Tuning a nanobody against a stress responsive alpha-beta barrel protein

The target, a stress responsive alpha-beta barrel domain protein from Candidatus Roizmanbacteria: MARWRSGNADVCKTSTAGVRFPHAPPSMIVHLALYKWKKTANKEEVNRIVKKIKLLKNRIEGIKDIKAGENFSKYNLGYSHAFVVFAEDKKSLEKYKNNKTHKEIAIKIERIEEESLGFDFED

The starting nanobody: QVQLVESGGGVVQTGDSLMLSCTVSGHIDDIKALGWFRQTPRKQREFVAAILVLSGREIYGNSVKGRFTVSRDNAKNMVYLRMNSLKPEDTAVYFCAVNEGSPSLPRLPEMYDYWGQGTQVTVSS

Here is the predicted structure of the unmutated complex.
Amino acid sequence: MARWRSGNADVCKTSTAGVRFPHAPPSMIVHLALYKWKKTANKEEVNRIVKKIKLLKNRIEGIKDIKAGENFSKYNLGYSHAFVVFAEDKKSLEKYKNNKTHKEIAIKIERIEEESLGFDFED
Amino acid sequence: QVQLVESGGGVVQTGDSLMLSCTVSGHIDDIKALGWFRQTPRKQREFVAAILVLSGREIYGNSVKGRFTVSRDNAKNMVYLRMNSLKPEDTAVYFCAVNEGSPSLPRLPEMYDYWGQGTQVTVSS
């Protein structure tokens, strides 16, 4: 979704006060999950999980985007992958977490993960 | 609110087996992990075992792996710890605990939201 802006007198689409800003989208929920896999984890299975999670953005109302990728930082403590979900609100994030396909994927993740770390914030 | 009550502790001999039970009650719909921890005086709580609700995955501390088994009875809202081949170093107060947020880092006591009062296990030489 757009908002945006050009020129020095920028505006947020969601502003109702007649004030124009160079402005990000309306507030949203950012759901971050970092993963360290068991040493025995199958690389192809991890890759399939990444692809399947990213496709959920097209299947769950209120999910704006899902990004996922492999960590290229050397300061990573063994955390090789991250998933980031951009949801319209907390209700939409709960729909994502409770989605049947998401739960099936989460079961596979829980069986092969060594550690994971979650971080949710509002932006 | 979740309430947790441990039972089954006692005094046993080296080599014995014992089964601890934890009754889980209250608002249980959001539980993501159930864990067992133990503590001796003046030491930090040590991770013993956990079971993840969604997958059923069992996770064990290194000192108990192969000897202890965690299990769950969903119909009775019970979690169990079967302790085999007990050693004097297993002597501790054992606590069950519940995580409601995320099953991340299930070995860390800080990830658990509700705790029982504990049950004493004493293993004699």
């Amino acid at each position: 979704m757009a908002r945006w802006r050009s020129g020095n007198a920028d505006v947020c689409k969601t502003s109702t006060a007649g004030v124009r800003f160079p402005h990000a989208p309306p507030s949203m929920i950012v759901h971050l999950a970092l993963y360290k896999w068991k040493k025995t984890a199958n690389k192809e299975e991890v890759n399939r999980i990444v692809k399947k999670i990213k496709l959920l953005k097209n299947r769950i109302e209120g999910i704006k985007d899902i990004k996922a990728g492999e960590n290229f930082s050397k300061y990573n403590l063994g955390y090789s992958h991250a998933f980031v979900v951009f949801a319209e609100d907390k209700k939409s994030l709960e729909k994502y977490k409770n989605n049947k396909t998401h739960k099936e994927i989460a079961i596979k993740i829980e069986r092969i993960e060594e550690e994971s770390l979650g971080f949710d914030f509002e932006d | 609110q979740v309430q947790l009550v441990e039972s089954g502790g006692g005094v046993v001999q080296t080599g014995d087996s014992l089964m601890l039970s934890c009754t889980v009650s209250g608002h249980i719909d959001d539980i993501k992990a159930l864990g067992w921890f133990r503590q001796t005086p003046r030491k930090q709580r040590e991770f013993v075992a956990a079971i993840l609700v969604l997958s059923g995955r069992e996770i064990y501390g290194n000192s108990v792996k192969g000897r202890f088994t965690v299990s769950r009875d969903n119909a009775k809202n019970m979690v169990y710890l079967r302790m085999n081949s007990l050693k004097p170093e297993d002597t501790a107060v054992y606590f069950c605990a519940v995580n409601e947020g995320s099953p991340s880092l299930p070995r860390l006591p800080e990830m658990y939201d509700y705790w029982g009062q504990g049950t004493q296990v004493t293993v004699s030489s």

The site is a helical face of the target (K103, A106, I107, E110, R111), plus nearby E113, E115 and S116. The binder meets it with CDR2 positions 52, 54, 55 and 57 and CDR3 positions 104 and 105, numbered sequentially along the chain. Every structure and effect here is predicted by computer, not measured. Swaps are always in the binder, and each step builds on the baseline, the best design so far.

Step 1 is L54->Y + S55->G + R57->I. L54 rests on target A106, I107 and E110, while S55 touches I107 and hydrogen bonds to E110. R57 bonds to the backbone of E110 and E113, near the like charge of K38. Predicted binding is much lower, with no reliable pose. Losing so many hydrogen bonds may be responsible.

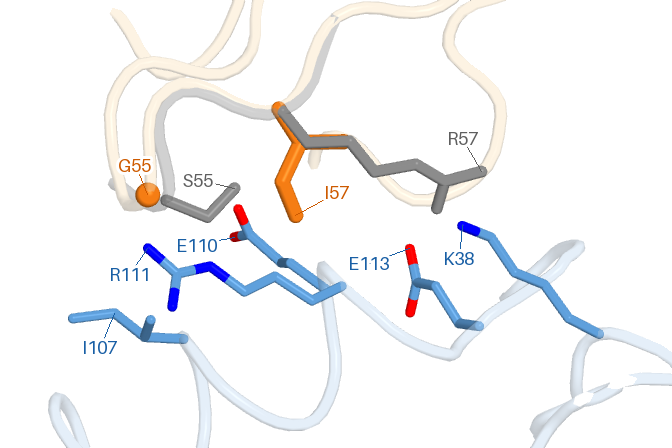
S55->G and R57->I overlaid on the baseline pose near target I107, E110 and E113, with old side chains gray, new ones orange and target residues blue. In every panel, a dashed line is a polar contact in that particular model; the text follows the consensus of the predictions, so the two can differ.

Step 2, S55->G + L105->T, changes the serine bonded to target E110 and the CDR3 leucine against E115. Modelled binding deteriorates sharply, and the binder finds no settled position. Glycine has no hydroxyl to offer E110, a plausible cause shared with step 1.

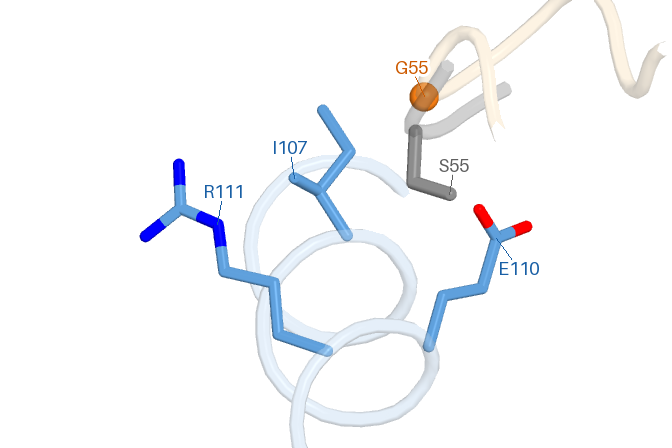
S55->G beside target I107, E110 and R111.

Step 3 is L52->Y + L105->R, replacing leucines that lie on target E110 and E115 respectively. Predicted affinity rises, and this becomes the baseline. Y52 keeps the E110 contact and adds a hydrogen bond to E113, the likeliest gain, since R105 only grazes E115 and S116. Meanwhile L54 leaves A106, and S104 trades its hydrogen bond to S116 for packing.

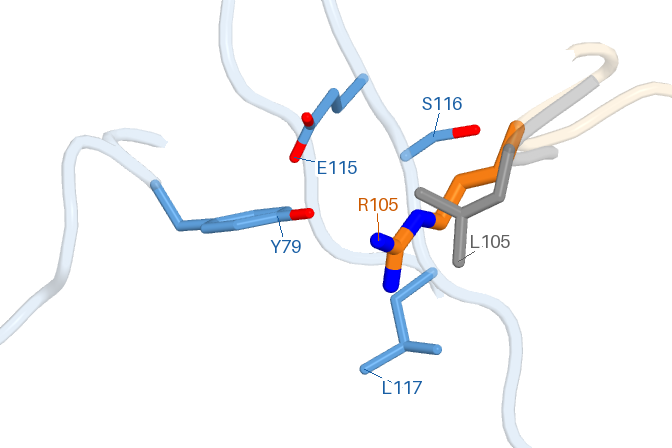
L105->R with target Y79, E115 and S116.

Step 4 is D29->S + Y52->K + R57->V. D29, in CDR1, has no lasting contact, Y52 bonds to target E113, and R57 has its backbone bonds and leans on R111, still near K38. The variant should bind more tightly, so all three swaps carry forward. K52 lies along E110 and forms a salt bridge with E113, V57 keeps the R111 contact, and L54 regains A106. S29 stays clear. Better charge matching probably outweighs the lost backbone bonds.

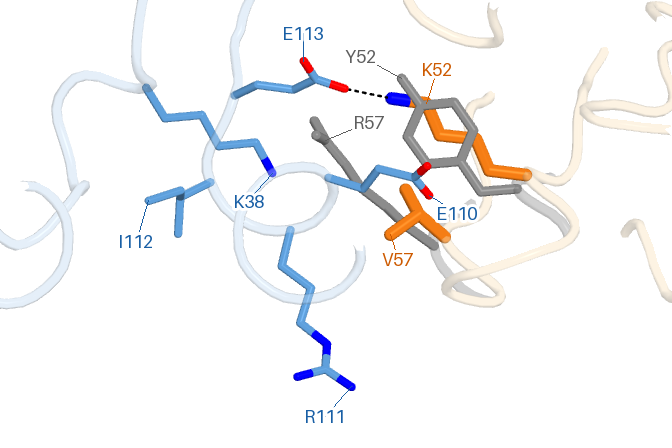
R57->V and Y52->K among target K38, E110, R111 and E113.

Step 5 is L54->G + R105->N. L54 now covers target K103, A106 and I107, while R105 skims Y79, E115 and S116. The pair is expected to weaken binding greatly, and no dependable pose emerges. Glycine presumably leaves the helix's small hydrophobic patch uncovered.

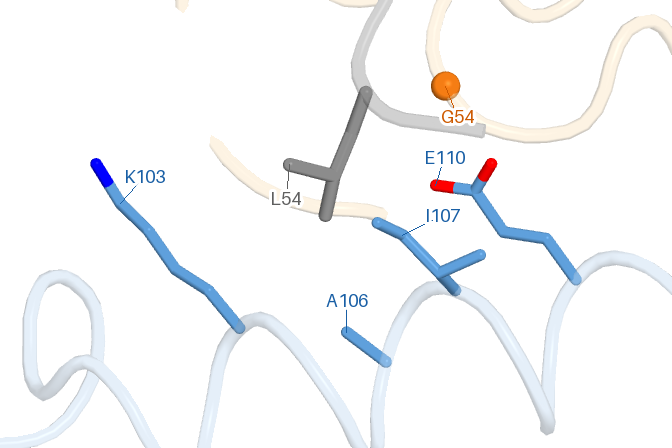
L54->G facing target K103, A106 and I107.

Step 6, K52->E + L54->V + S55->D, changes the bridge to target E113, the leucine on the helix and the serine on E110. With these swaps, binding is predicted to weaken drastically. The placement is uncertain, but two new acids facing two glutamates would be likely to repel.

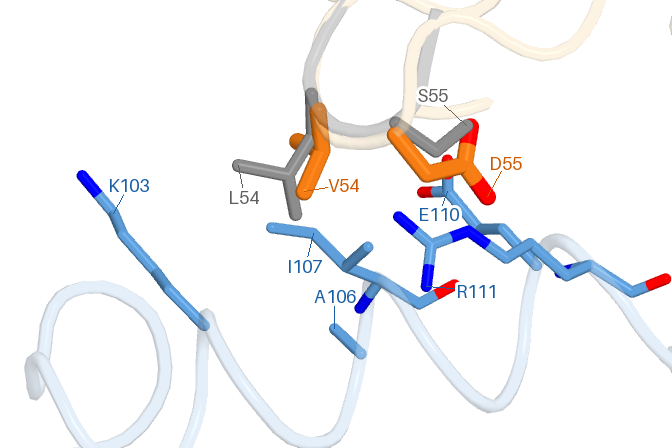
S55->D and L54->V overlaid on the baseline pose by target A106, I107 and E110.

Step 7 is L54->Y + S55->W + R105->L. The first two old residues flank target I107, and the third lightly touches E115. Computed binding is far lower, without a trustworthy pose. Leucine at 105 was tolerated at the start, so I suspect the two aromatics, which may crowd the helix.

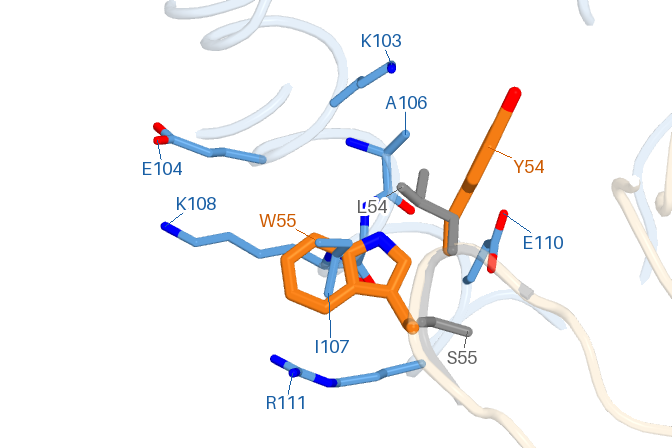
S55->W and L54->Y overlaid on the baseline pose along target K103, I107 and E110.

Step 8, L54->N + S55->T + R105->Y, alters the same contacts with target I107, E110 and E115. Modelled binding deteriorates badly and the pose is unresolved. Threonine keeps a hydroxyl but adds a branch, and polar asparagine seems a poor partner for A106 and I107.

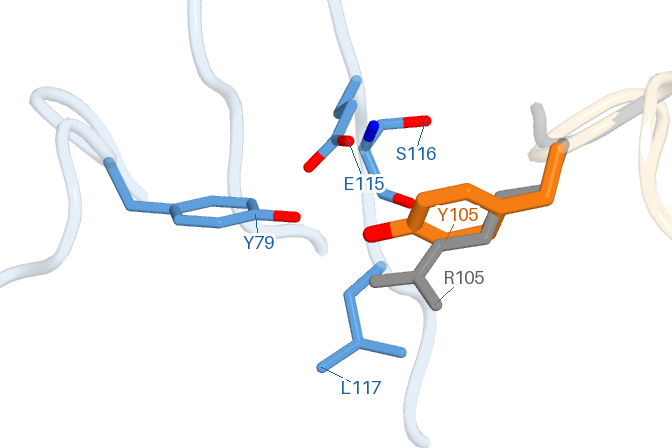
R105->Y overlaid on the baseline pose near target Y79, E115 and S116.

Step 9 is K52->A + L54->R + S104->Y, replacing the partners of target E113, the hydrophobic patch and S116. Predicted affinity sinks far below the baseline, with no clear docking position. Alanine cannot form the salt bridge, and arginine would bring positive charge toward K103, so either could contribute.

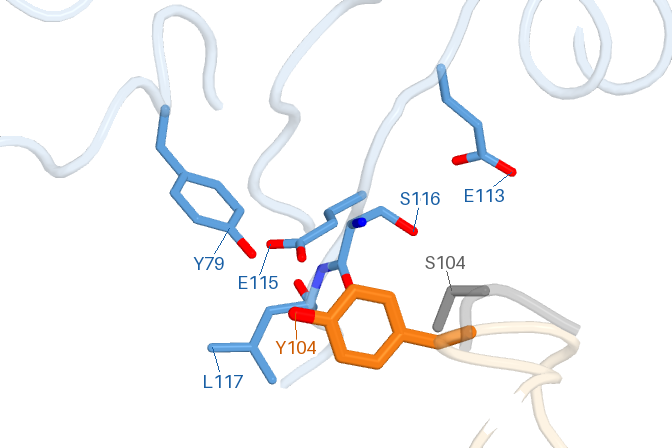
S104->Y overlaid on the baseline pose near target E115, S116 and L117.

Step 10 is K52->R + V57->R + S104->T. The old residues meet target E110 and E113, R111, and S116 respectively. The variant should bind much less tightly. R52 keeps the salt bridge and T104 still sits on S116. R57 recovers its backbone bonds but again approaches K38. That repulsion fits step 4, though the contacts hardly explain so large a drop.

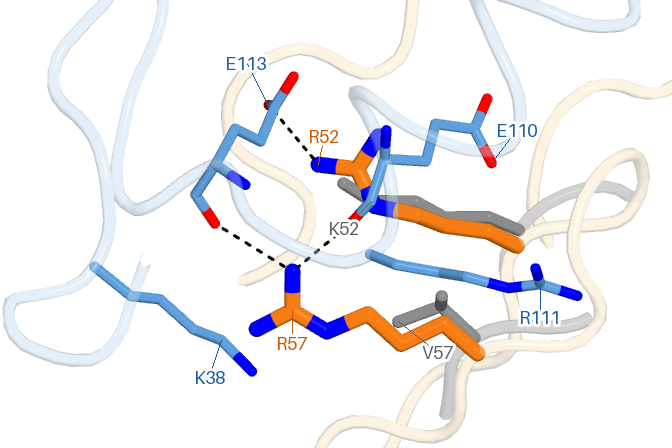
V57->R and K52->R with target K38, E110 and E113.

Step 11, L54->I + S55->K + V57->D, changes the CDR2 residues lying on target I107, E110 and R111. It is expected to weaken binding severely, and no convincing pose appears. The new charges look complementary to E110 and R111, but lysine may be too long for the serine's place.

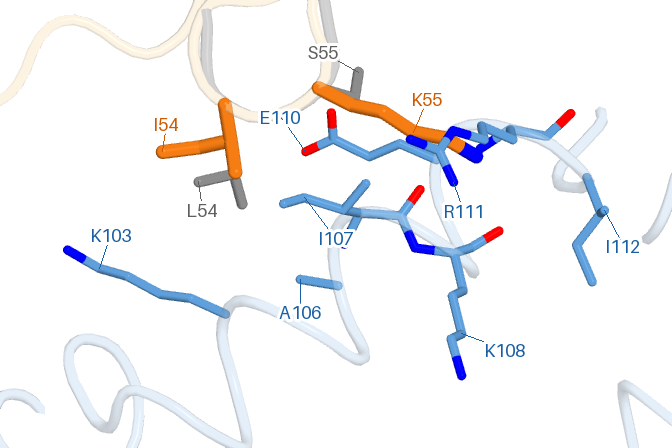
S55->K and L54->I overlaid on the baseline pose by target I107, E110 and R111.

Step 12 is D30->E + V57->I + R105->I. D30 has no regular partner, V57 touches target R111, and R105 brushes the area around E115. With these swaps, predicted binding weakens. E30 just reaches K97, I57 stays on R111 and I105 settles on E115. The binder shifts, giving S104 a backbone hydrogen bond to S116 but taking S55 off I107, perhaps a poor trade.

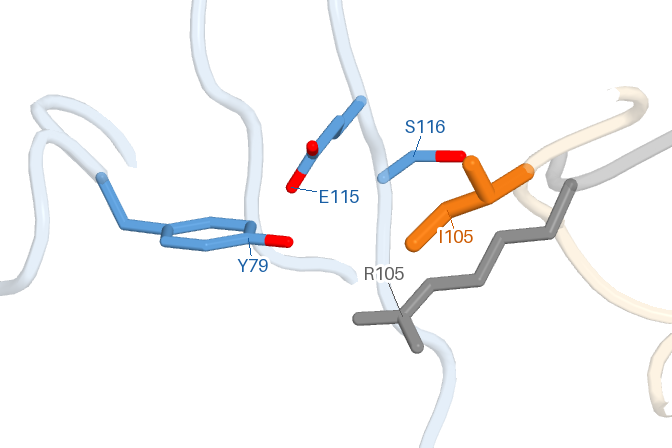
R105->I beside target Y79, E115 and S116.

Step 13 is K52->N + R105->W, at the bridge to target E113 and the light contact around E115. Computed binding is much lower, and the binder cannot be placed reliably. Short, neutral asparagine gives up the charge pair, although the bulky tryptophan could also matter.

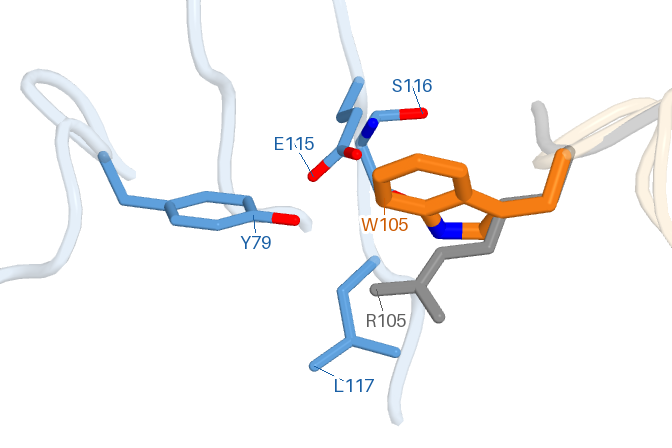
R105->W overlaid on the baseline pose near target Y79, E115 and S116.

Step 14, S55->D + S104->R, replaces the serines on target E110 and S116. Modelled binding deteriorates steeply, leaving no firm pose. As in step 6, aspartate would probably repel the glutamate that serine bonds to.

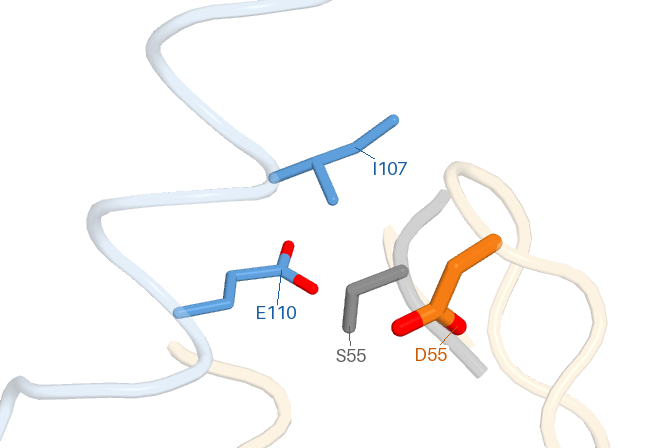
S55->D next to target I107 and E110.

Step 15 is K52->R + S55->E + R105->G, involving the contacts with target E113, E110 and, faintly, E115. Predicted affinity sinks far below the baseline, and the pose is undefined. R52 kept its bridge in step 10, which makes another acid facing E110 my main suspect.

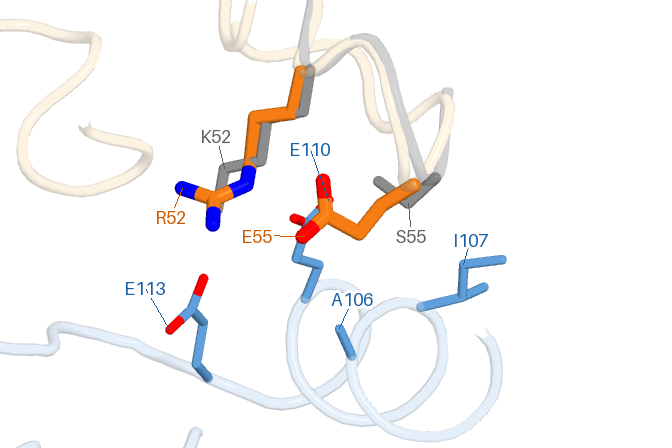
S55->E and K52->R overlaid on the baseline pose by target I107, E110 and E113.

Step 16 is V57->A + P103->L. V57 lies against target R111, and P103 in CDR3 only grazes E110. The variant should bind less tightly. A57 scarcely reaches E110 and R111, and L103 just brushes S116. L54 gains E110 and S104 gains a backbone hydrogen bond with S116, but these apparently fail to offset thinner packing at 57 or the loss of a loop-stiffening proline.

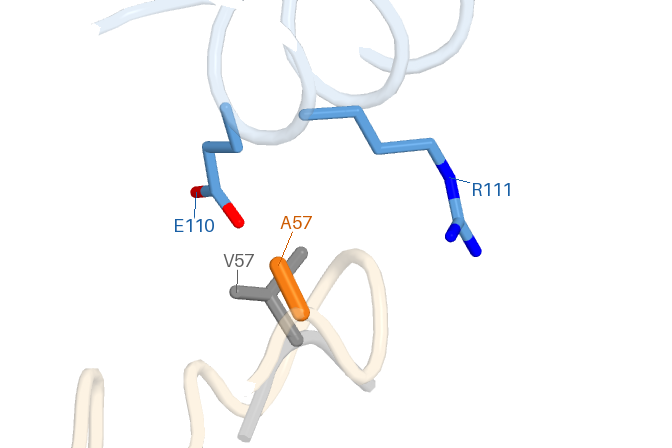
V57->A near target E110 and R111.

Step 17 is G56->D + S102->D + S104->N. Neither G56 nor S102 has a lasting contact, and S104 rests on target S116. The set is expected to improve binding and becomes the baseline. D102 forms a salt bridge with K97, despite sitting near the like charge of D120. N104 stays on S116, L54 picks up E110, and D56 has no steady partner. The new bridge is the likeliest reason, though it is not tested alone.

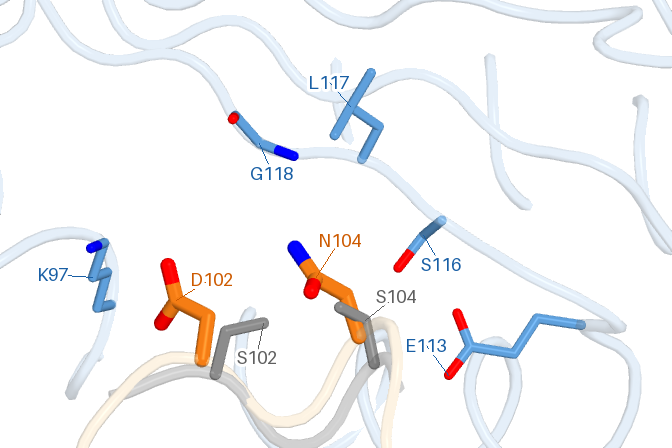
S104->N and S102->D with target K97, S116 and G118.

The step 17 design is the best overall, predicted to bind far better than the start, with moderate confidence in its interface. It carries D29->S + L52->K + G56->D + R57->V + S102->D + S104->N + L105->R.

Its sequence: QVQLVESGGGVVQTGDSLMLSCTVSGHISDIKALGWFRQTPRKQREFVAAIKVLSDVEIYGNSVKGRFTVSRDNAKNMVYLRMNSLKPEDTAVYFCAVNEGDPNRPRLPEMYDYWGQGTQVTVSS

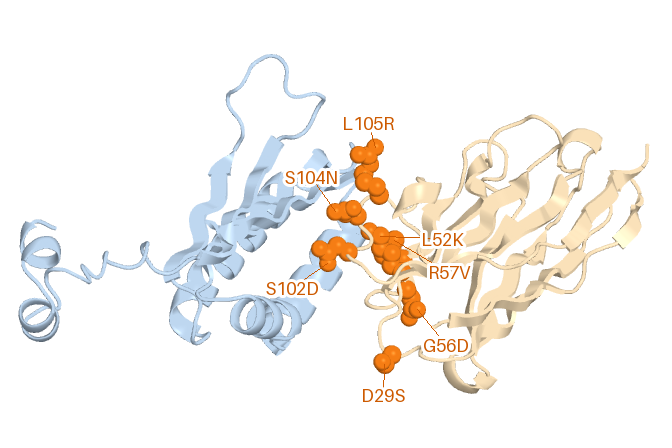
The final complex, with the target pale blue, the binder pale orange and side chains that differ from the start as orange spheres.

So what does this target want? Swaps always come in groups, so each preference is an inference. The predictions favor a CDR2 fitted around target E110, with leucine at 54 on A106 and I107 and serine at 55 hydrogen bonding to E110. Every variant that changes either one loses a reliable pose. Around them, they favor lysine at 52 to pair with E113 and a compact, uncharged valine at 57 against R111. In CDR3, they favor an acid at 102 for K97 and a modest polar residue at 104 on S116, while arginine stays at 105 without a clear role. They argue against acids at 52 or 55, bulky residues at 54, 55 or 104, and arginine at 57 near K38.